Substitutions in a minibinder directed at a bacterial four helix bundle protein

The target is a four helix bundle protein from bacteria.

Target sequence: MDLTTAREIRAGIDATELDGLRRDLYRKALDYAHIRATWALFSIEERLEKDRGRTLAHNAFIDACNILSRNMAKAGEDNAWRALLTDERKTIGDFACWLHALVAIEMR

Starting binder sequence: QSVREMTEEEIMAALEAEGFDFELMAAGGKTPFSADEEDEGGKSWLTREKLMPLLKFLKKFVTPLFQ

Modelled complex:
């Protein structure tokens, strides 16, 4: 296998991996954005029962952001967006909601 | 109009039409879409310097999802 062909195979693998990570990030954003959008509707008792699920969704979205950012950098893509976000609920959570809303707009 | 064809200002307007209030967020106010209402108000995380690059990323993000 010559070097040009090997580089083309690697680039195709990188593109495929990034595509999967973007889809994973979107799924995590959907789950987290849903919980955030409905949170104010729950009673105190309901929030206590749902808080573990909210924390899991929050952390899953953060992990997906970190994984995508690292893999963008490995593929030579600009990942500067990640440093603009802290892991605070109001920061990363608002971002998840924006991501979900924009995908919904594109789909319509 | 596809999101990839929108300017960052058009994207912001589209999100505002969905109920996001960027002016309130930039002022540090609580919005109904904030996940954690326990913040006592105060410091805004959202500046224009952060918002525009994030919207630019989101614009680029959305298009490949539906290839």
């Amino acid at each position: 296998m010559d070097l040009t062909t090997a580089r083309e195979i690697r680039a195709g693998i990188d593109a495929t991996e990034l595509d999967g990570l973007r889809r994973d990030l979107y799924r995590k954003a959907l789950d987290y954005a849903h919980i955030r959008a409905t949170w104010a509707l729950f009673s105190i008792e309901e929030r206590l029962e749902k808080d573990r699920g909210r924390t899991l969704a929050h952390n899953a979205f953060i992990d997906a952001c970190n994984i995508l950012s690292r893999n963008m950098a490995k593929a030579g893509e600009d990942n500067a967006w990640r440093a603009l976000l802290t892991d605070e609920r109001k920061t990363i959570g608002d971002f998840a909601c924006w991501l979900h809303a924009l995908v919904a707009i594109e789909m319509r | 109009q596809s999101v990839r064809e929108m300017t960052e200002e058009e994207i912001m307007a589209a999100l505002e039409a969905e109920g996001f209030d960027f002016e309130l967020m930039a002022a540090g106010g609580k919005t109904p879409f904030s996940a954690d209402e326990e913040d006592e108000g105060g410091k805004s995380w959202l500046t224009r310097e952060k918002l525009m690059p994030l919207l630019k990323f989101l614009k680029k993000f959305v298009t490949p999802l539906f290839q």

All structures and binding effects described here are model predictions, and experiments might show otherwise.

1. For the binder carrying V3I+D36P+L58F, predicted association with the target is disfavored relative to the starting design, which remains the current lead. I3 keeps the valine's contacts. The loop proline rests on target W39 and A40 but cannot keep the aspartate's salt bridge to target R89. In helix 3, F58 reaches target W81 while leaving W98 and L102. Either trade could be responsible.

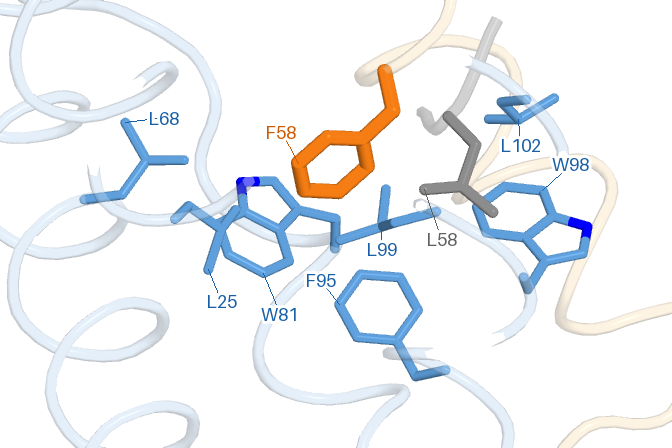
Binder substitution L58F among target W81, F95, W98, L99 and L102, with the old side chain gray, the new one orange and target residues blue. Throughout, dashed lines are the polar contacts of just the one model drawn; a bond that most other predictions lack is treated as absent in the text.

2. The predicted outcome of F20N+M25L+F61Y is a large loss of affinity. No reliable pose emerges, so only the old contacts offer clues. Binder F20 lies against target C97, W98 and A101, a surface that a small polar asparagine would probably cover poorly. F61 sits among target R22, L25, L68 and L99, where a hydroxyl might lack a partner. M25 is peripheral.

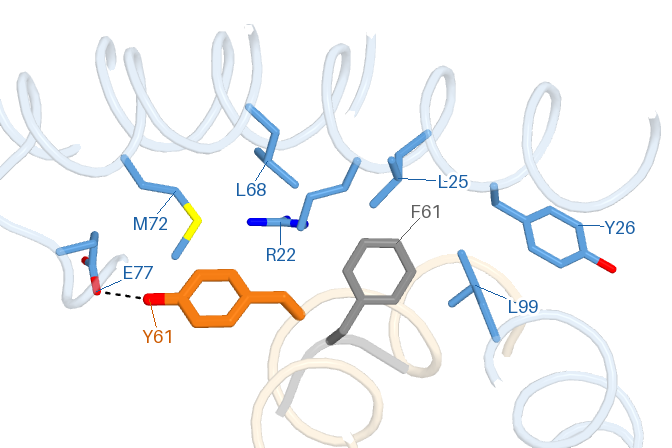
Binder substitution F61Y near target R22, L25, L68 and L99.

3. The sequence containing V3D+F22L+E37Y is predicted to bind far more loosely, and cannot be placed with confidence. Aspartate would bring a negative charge beside target E106, whose hydrogen bond to the binder's V3 backbone helps hold the N-terminus. Leucine offers target W98 less surface than binder F22 does. Binder E37 has no stable contact in the lead, leaving the tyrosine's role unclear.

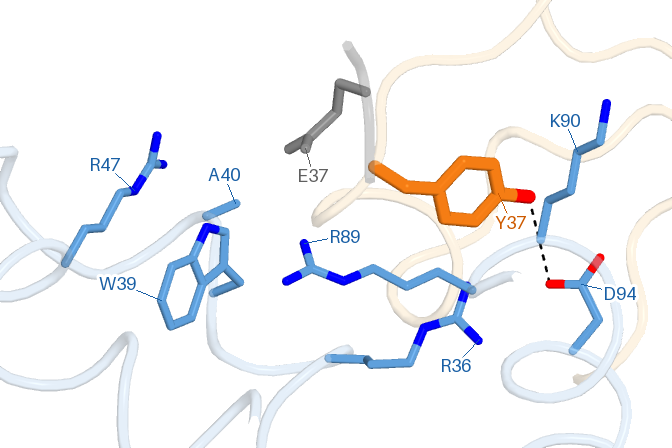
Binder substitution E37Y near target R36, W39, R89 and K90.

4. Carrying T7S+D39E+P64Q, the binder is predicted to bind far better and becomes the current lead. Q64 preserves the proline's packing against target R22 and adds a hydrogen bond to it; glutamine may also suit helix 3 better. Binder position 7 stays off the interface, while E39 gives up the aspartate's salt bridge to target K90. Q64 is a plausible source of the gain, although it is not tested alone.

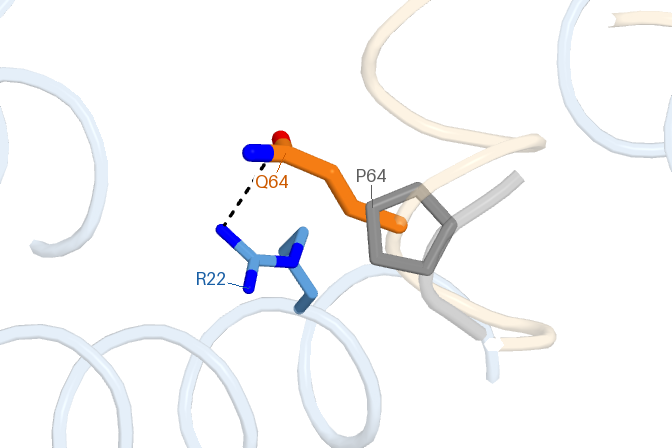
Binder substitution P64Q beside target R22.

5. Once F20Y+W45T+F57L is introduced, the modelled interaction weakens. Binder W45 spans target L85, T91 and W98 and hydrogen-bonds to the K90 backbone, whereas threonine only grazes target E88. Y20 loses target A101, and L57 exchanges target M72 for L85. Removing the broad indole ring is the most conspicuous change, though all three may contribute.

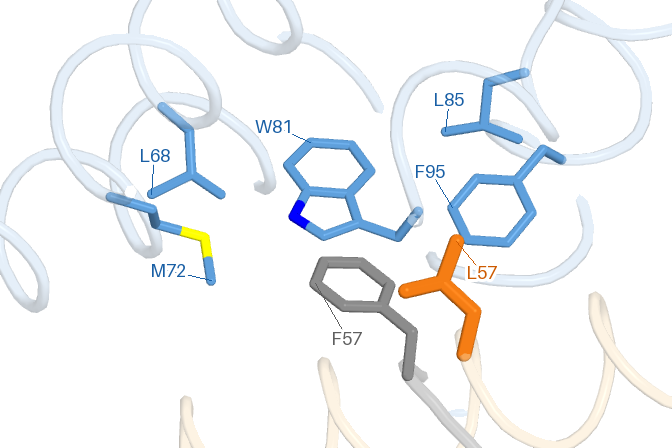
Binder substitution F57L among target M72, W81, L85 and F95.

6. The V3W+E18F+F57Y variant is expected to lose much of its affinity, and its position on the target is uncertain. Phenylalanine cannot reproduce the salt bridge from binder E18 to target R108. Y57 would carry a hydroxyl into the nonpolar site formed by target M72, W81 and F95, and W3 may be too bulky beside target L102 and E106.

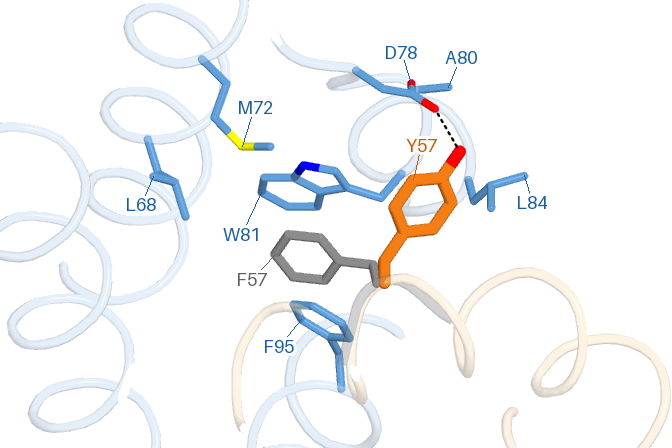
Binder substitution F57Y near target M72, W81 and F95.

7. With L15F+L54V+L58M, predicted association is strongly disfavored relative to the current lead. The shorter V54 retains target L84 and F95 but no longer reaches W81 or L85, while M58 keeps the leucine's partners. In helix 1, F15 extends to target W98 and I105, yet neighboring binder residues E18 and F20 lose packing. This suggests crowding at one site and underfilling at another.

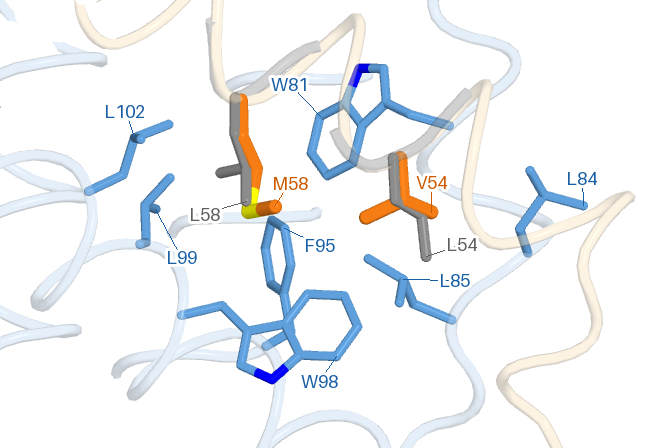
Binder substitutions L54V and L58M among target W81, L84, L85, F95, W98 and L99.

8. For L15Q+E38V+L51H, the prediction is a large loss of affinity, with no dependable pose. In the lead, binder L15 rests on target A101 and L102, and binder L51 on target W98. More polar replacements would probably be costly to bury there. Binder E38 only brushes target R89, so its replacement removes little direct contact.

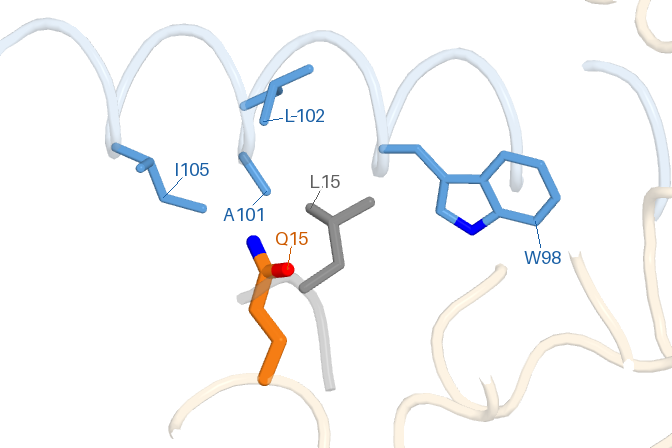
Binder substitution L15Q, with the variant laid onto the earlier design's pose, near target W98, A101, L102 and I105.

9. The sequence containing F20T+F33Y+E38T binds more loosely in the prediction. T20 keeps target W98 but, lacking the ring, loses C97 and A101. Y33 retains the backbone hydrogen bond to target R36 and picks up C97, while T38 drops a marginal contact with target R89. Reduced coverage at binder position 20 is one likely cost, as is the lost salt bridge from binder D36 to target R36.

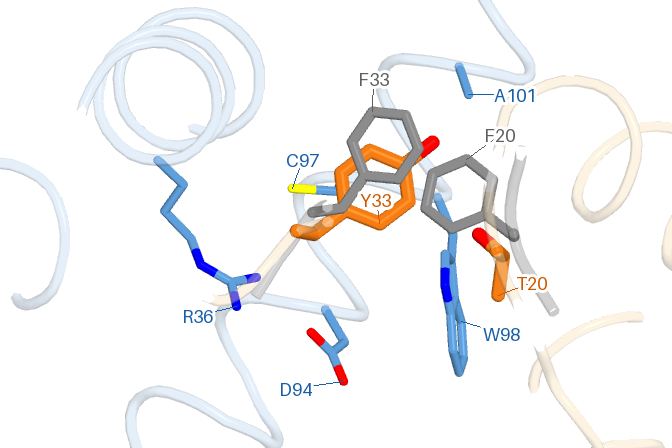
Binder substitutions F33Y and F20T near target R36, C97, W98 and A101.

10. Carrying S2N+E18N+L54F, the binder is expected to bind far worse than the current lead. N2 loses the serine's hydrogen bond to target E106, and neutral N18 gives up both packing on target I105 and the salt bridge to R108. Despite its size, F54 contacts only target F95, abandoning W81, L84 and L85. Together with candidate 7, this suggests that leucine's shape fits the site particularly well.

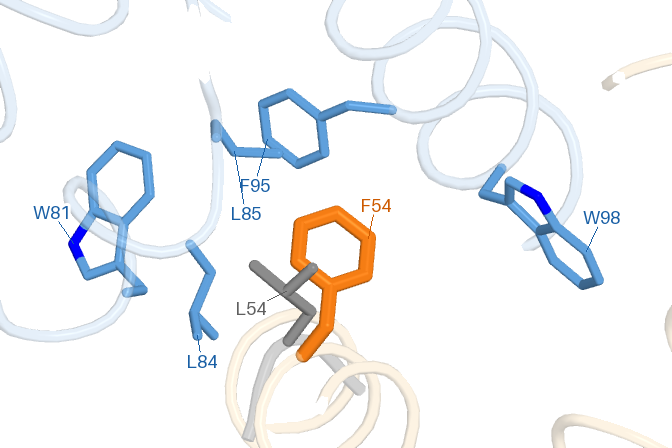
Binder substitution L54F among target W81, L84, L85 and F95.

11. Once V3I+S34D+E37D is introduced, the modelled interaction strengthens, and this candidate becomes the current lead. In the binder's central loop, D34 forms salt bridges to target R36 and K90, where serine made little contact, though it also approaches the like-charged target D94. D37 leaves the glutamate's partners, target R36, R89 and K90, to hydrogen-bond with W39 and pair with R54. I3 keeps the backbone hydrogen bond to target E106. Better placement of acids along this basic surface may explain the gain.

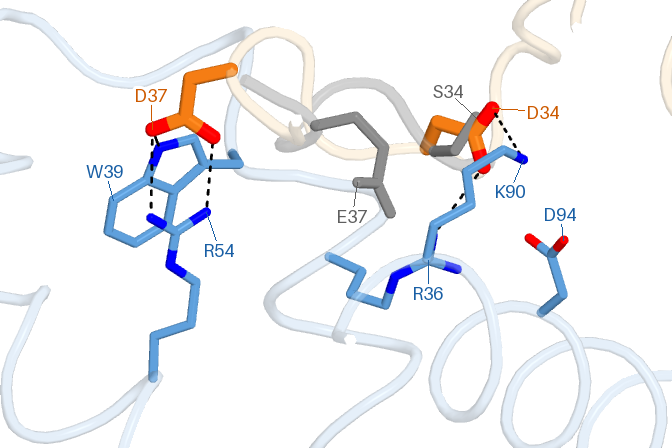
Binder substitutions E37D and S34D near target R36, W39, R54, K90 and D94, with the old binder laid onto the variant's pose.

12. The M12Q+D36E+E39K variant is predicted to lose affinity. Binder position 12 stays away from the target. The longer E36 preserves the salt bridge to target R47 but leaves A40, and K39 brings a positive charge to the edge of target K90. Binder D37 also loses its hydrogen bond to target W39, suggesting that the loop is sensitive to side-chain length, charge or both.

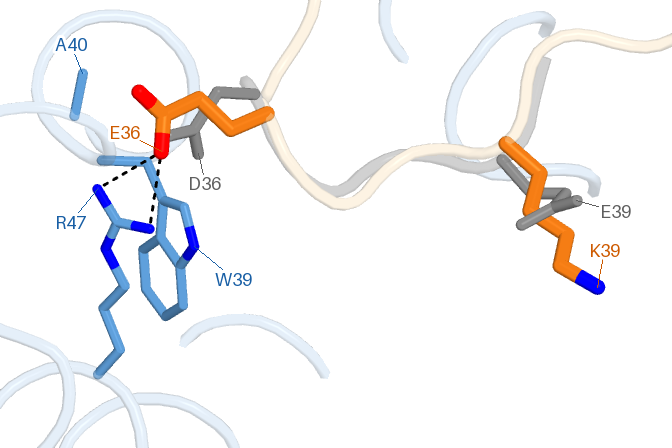
Binder substitution D36E, from a candidate also carrying E39K, near target W39, A40 and R47.

13. For the binder carrying F33A+L51K+F66I, computed association is strongly disfavored. A33 still meets target R36 but loses the backbone hydrogen bond to it, along with the ring's packing on target C97. K51 leaves target W98, as might be expected of a charged replacement for leucine. I66 retains target V103, E106 and M107, so the contacts point more toward the other two substitutions.

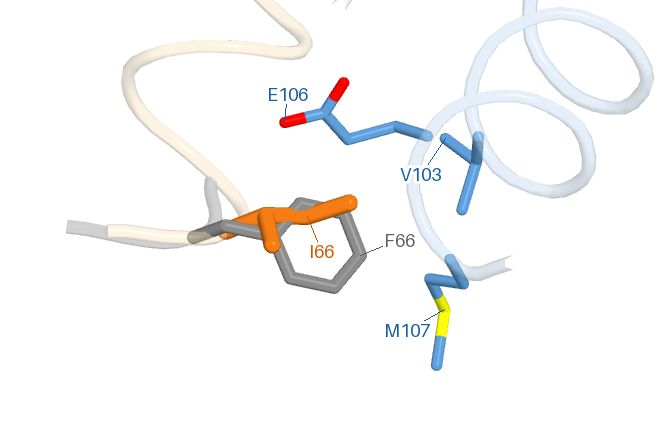
Binder substitution F66I against target V103, E106 and M107.

14. The predicted outcome of F33Y+A35G+L65M is a loss of affinity. Glycine removes the methyl group resting on target W39 and may loosen the loop. Y33 keeps the backbone hydrogen bond to target R36 but, unlike in candidate 9, does not pack on C97. M65 trades target R22 for V103 and adds a backbone hydrogen bond to R23, evidently without offsetting the losses.

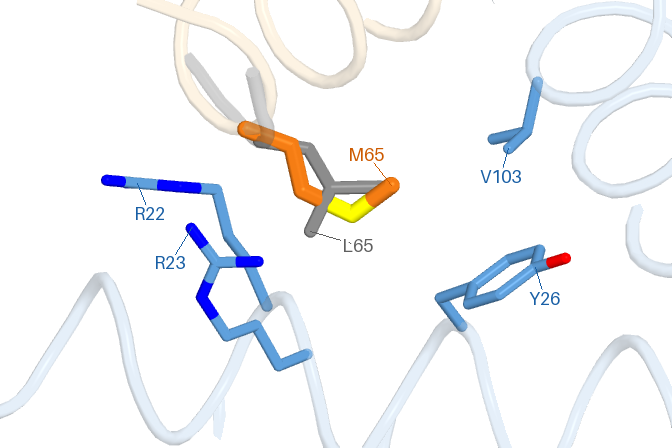
Binder substitution L65M near target R22, R23, Y26 and V103.

15. The sequence containing F20L+L46N+F61E is predicted to bind far more loosely. E61 forms a salt bridge to target R22, but abandons L25, L68 and L99 and lies near the negative charge of target E77. L20 only skims the phenylalanine's former partners, and N46 leaves target W98. The new ion pair appears to be poor compensation for so much nonpolar packing.

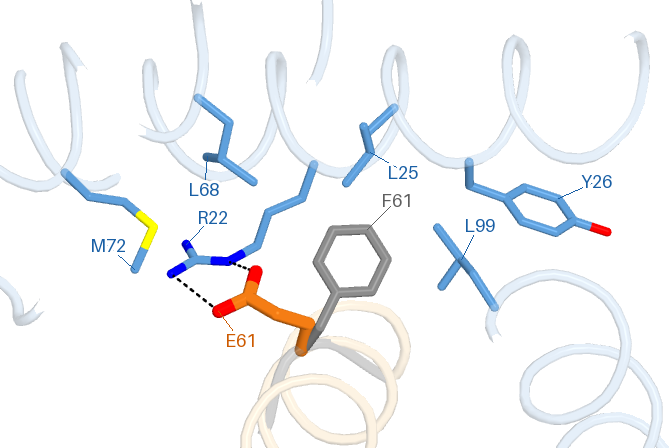
Binder substitution F61E among target R22, L25, L68 and L99.

16. Carrying D37W+W45L+L65Y, the binder is expected to bind far worse than the current lead. W37 finds no stable partner, forfeiting the aspartate's bonds to target W39 and R54. L45 shifts to target T86 and a backbone hydrogen bond with T91, losing the indole's packing on L85 and W98 and its hydrogen bond to D94. Y65 keeps the leucine's partners, so the loop substitutions are the likelier causes.

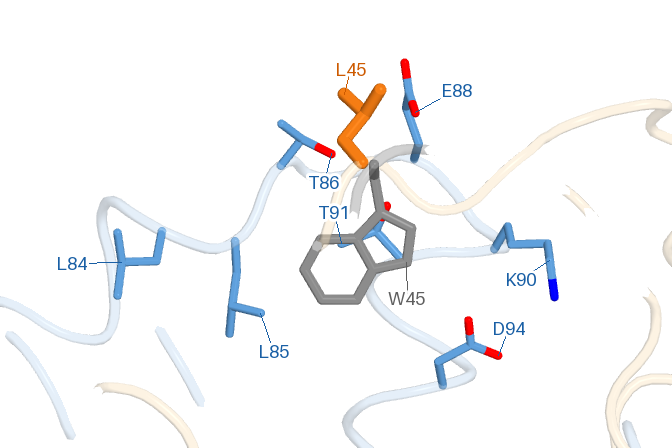
Binder substitution W45L near target L85, T86, T91 and D94.

The best design overall is candidate 11, which carries T7S+D39E+P64Q from candidate 4 together with V3I+S34D+E37D. Its modelled interface is confident, and its predicted binding is far better than that of the starting design.

Final binder sequence: QSIREMSEEEIMAALEAEGFDFELMAAGGKTPFDADDEEEGGKSWLTREKLMPLLKFLKKFVTQLFQ

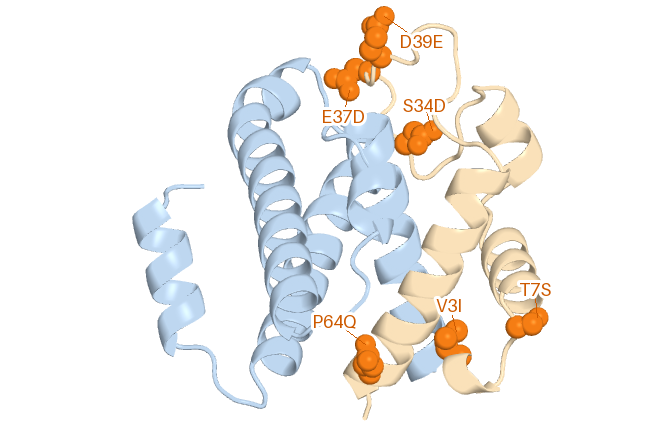
The final complex, with the target pale blue, the binder pale orange and side chains that differ from the start shown as orange spheres.

Because the substitutions come in groups, preferences at single positions remain inferences. The predictions favor a closely fitted nonpolar core, with binder L54, F57, L58 and F61 covering the surface formed by target L25, L68, M72, W81, L84, L85, F95 and L99. Around target W98, they favor leucines at binder positions 15, 46 and 51, phenylalanines at 20, 22 and 33, and tryptophan at 45.

At the margins, the predictions favor matched polar partners: binder S2 and the backbone of position 3 for target E106, binder E18 for target R108, and binder Q64 for target R22. Short acidic side chains at binder positions 34, 36 and 37 suit target R36, K90, R47 and R54, with binder A35 resting on target W39. The changes to avoid, on these predictions, are polar or charged groups at the nonpolar sites, smaller replacements for the aromatic anchors, a larger or smaller residue at binder position 54, and added bulk or positive charge in the acidic loop.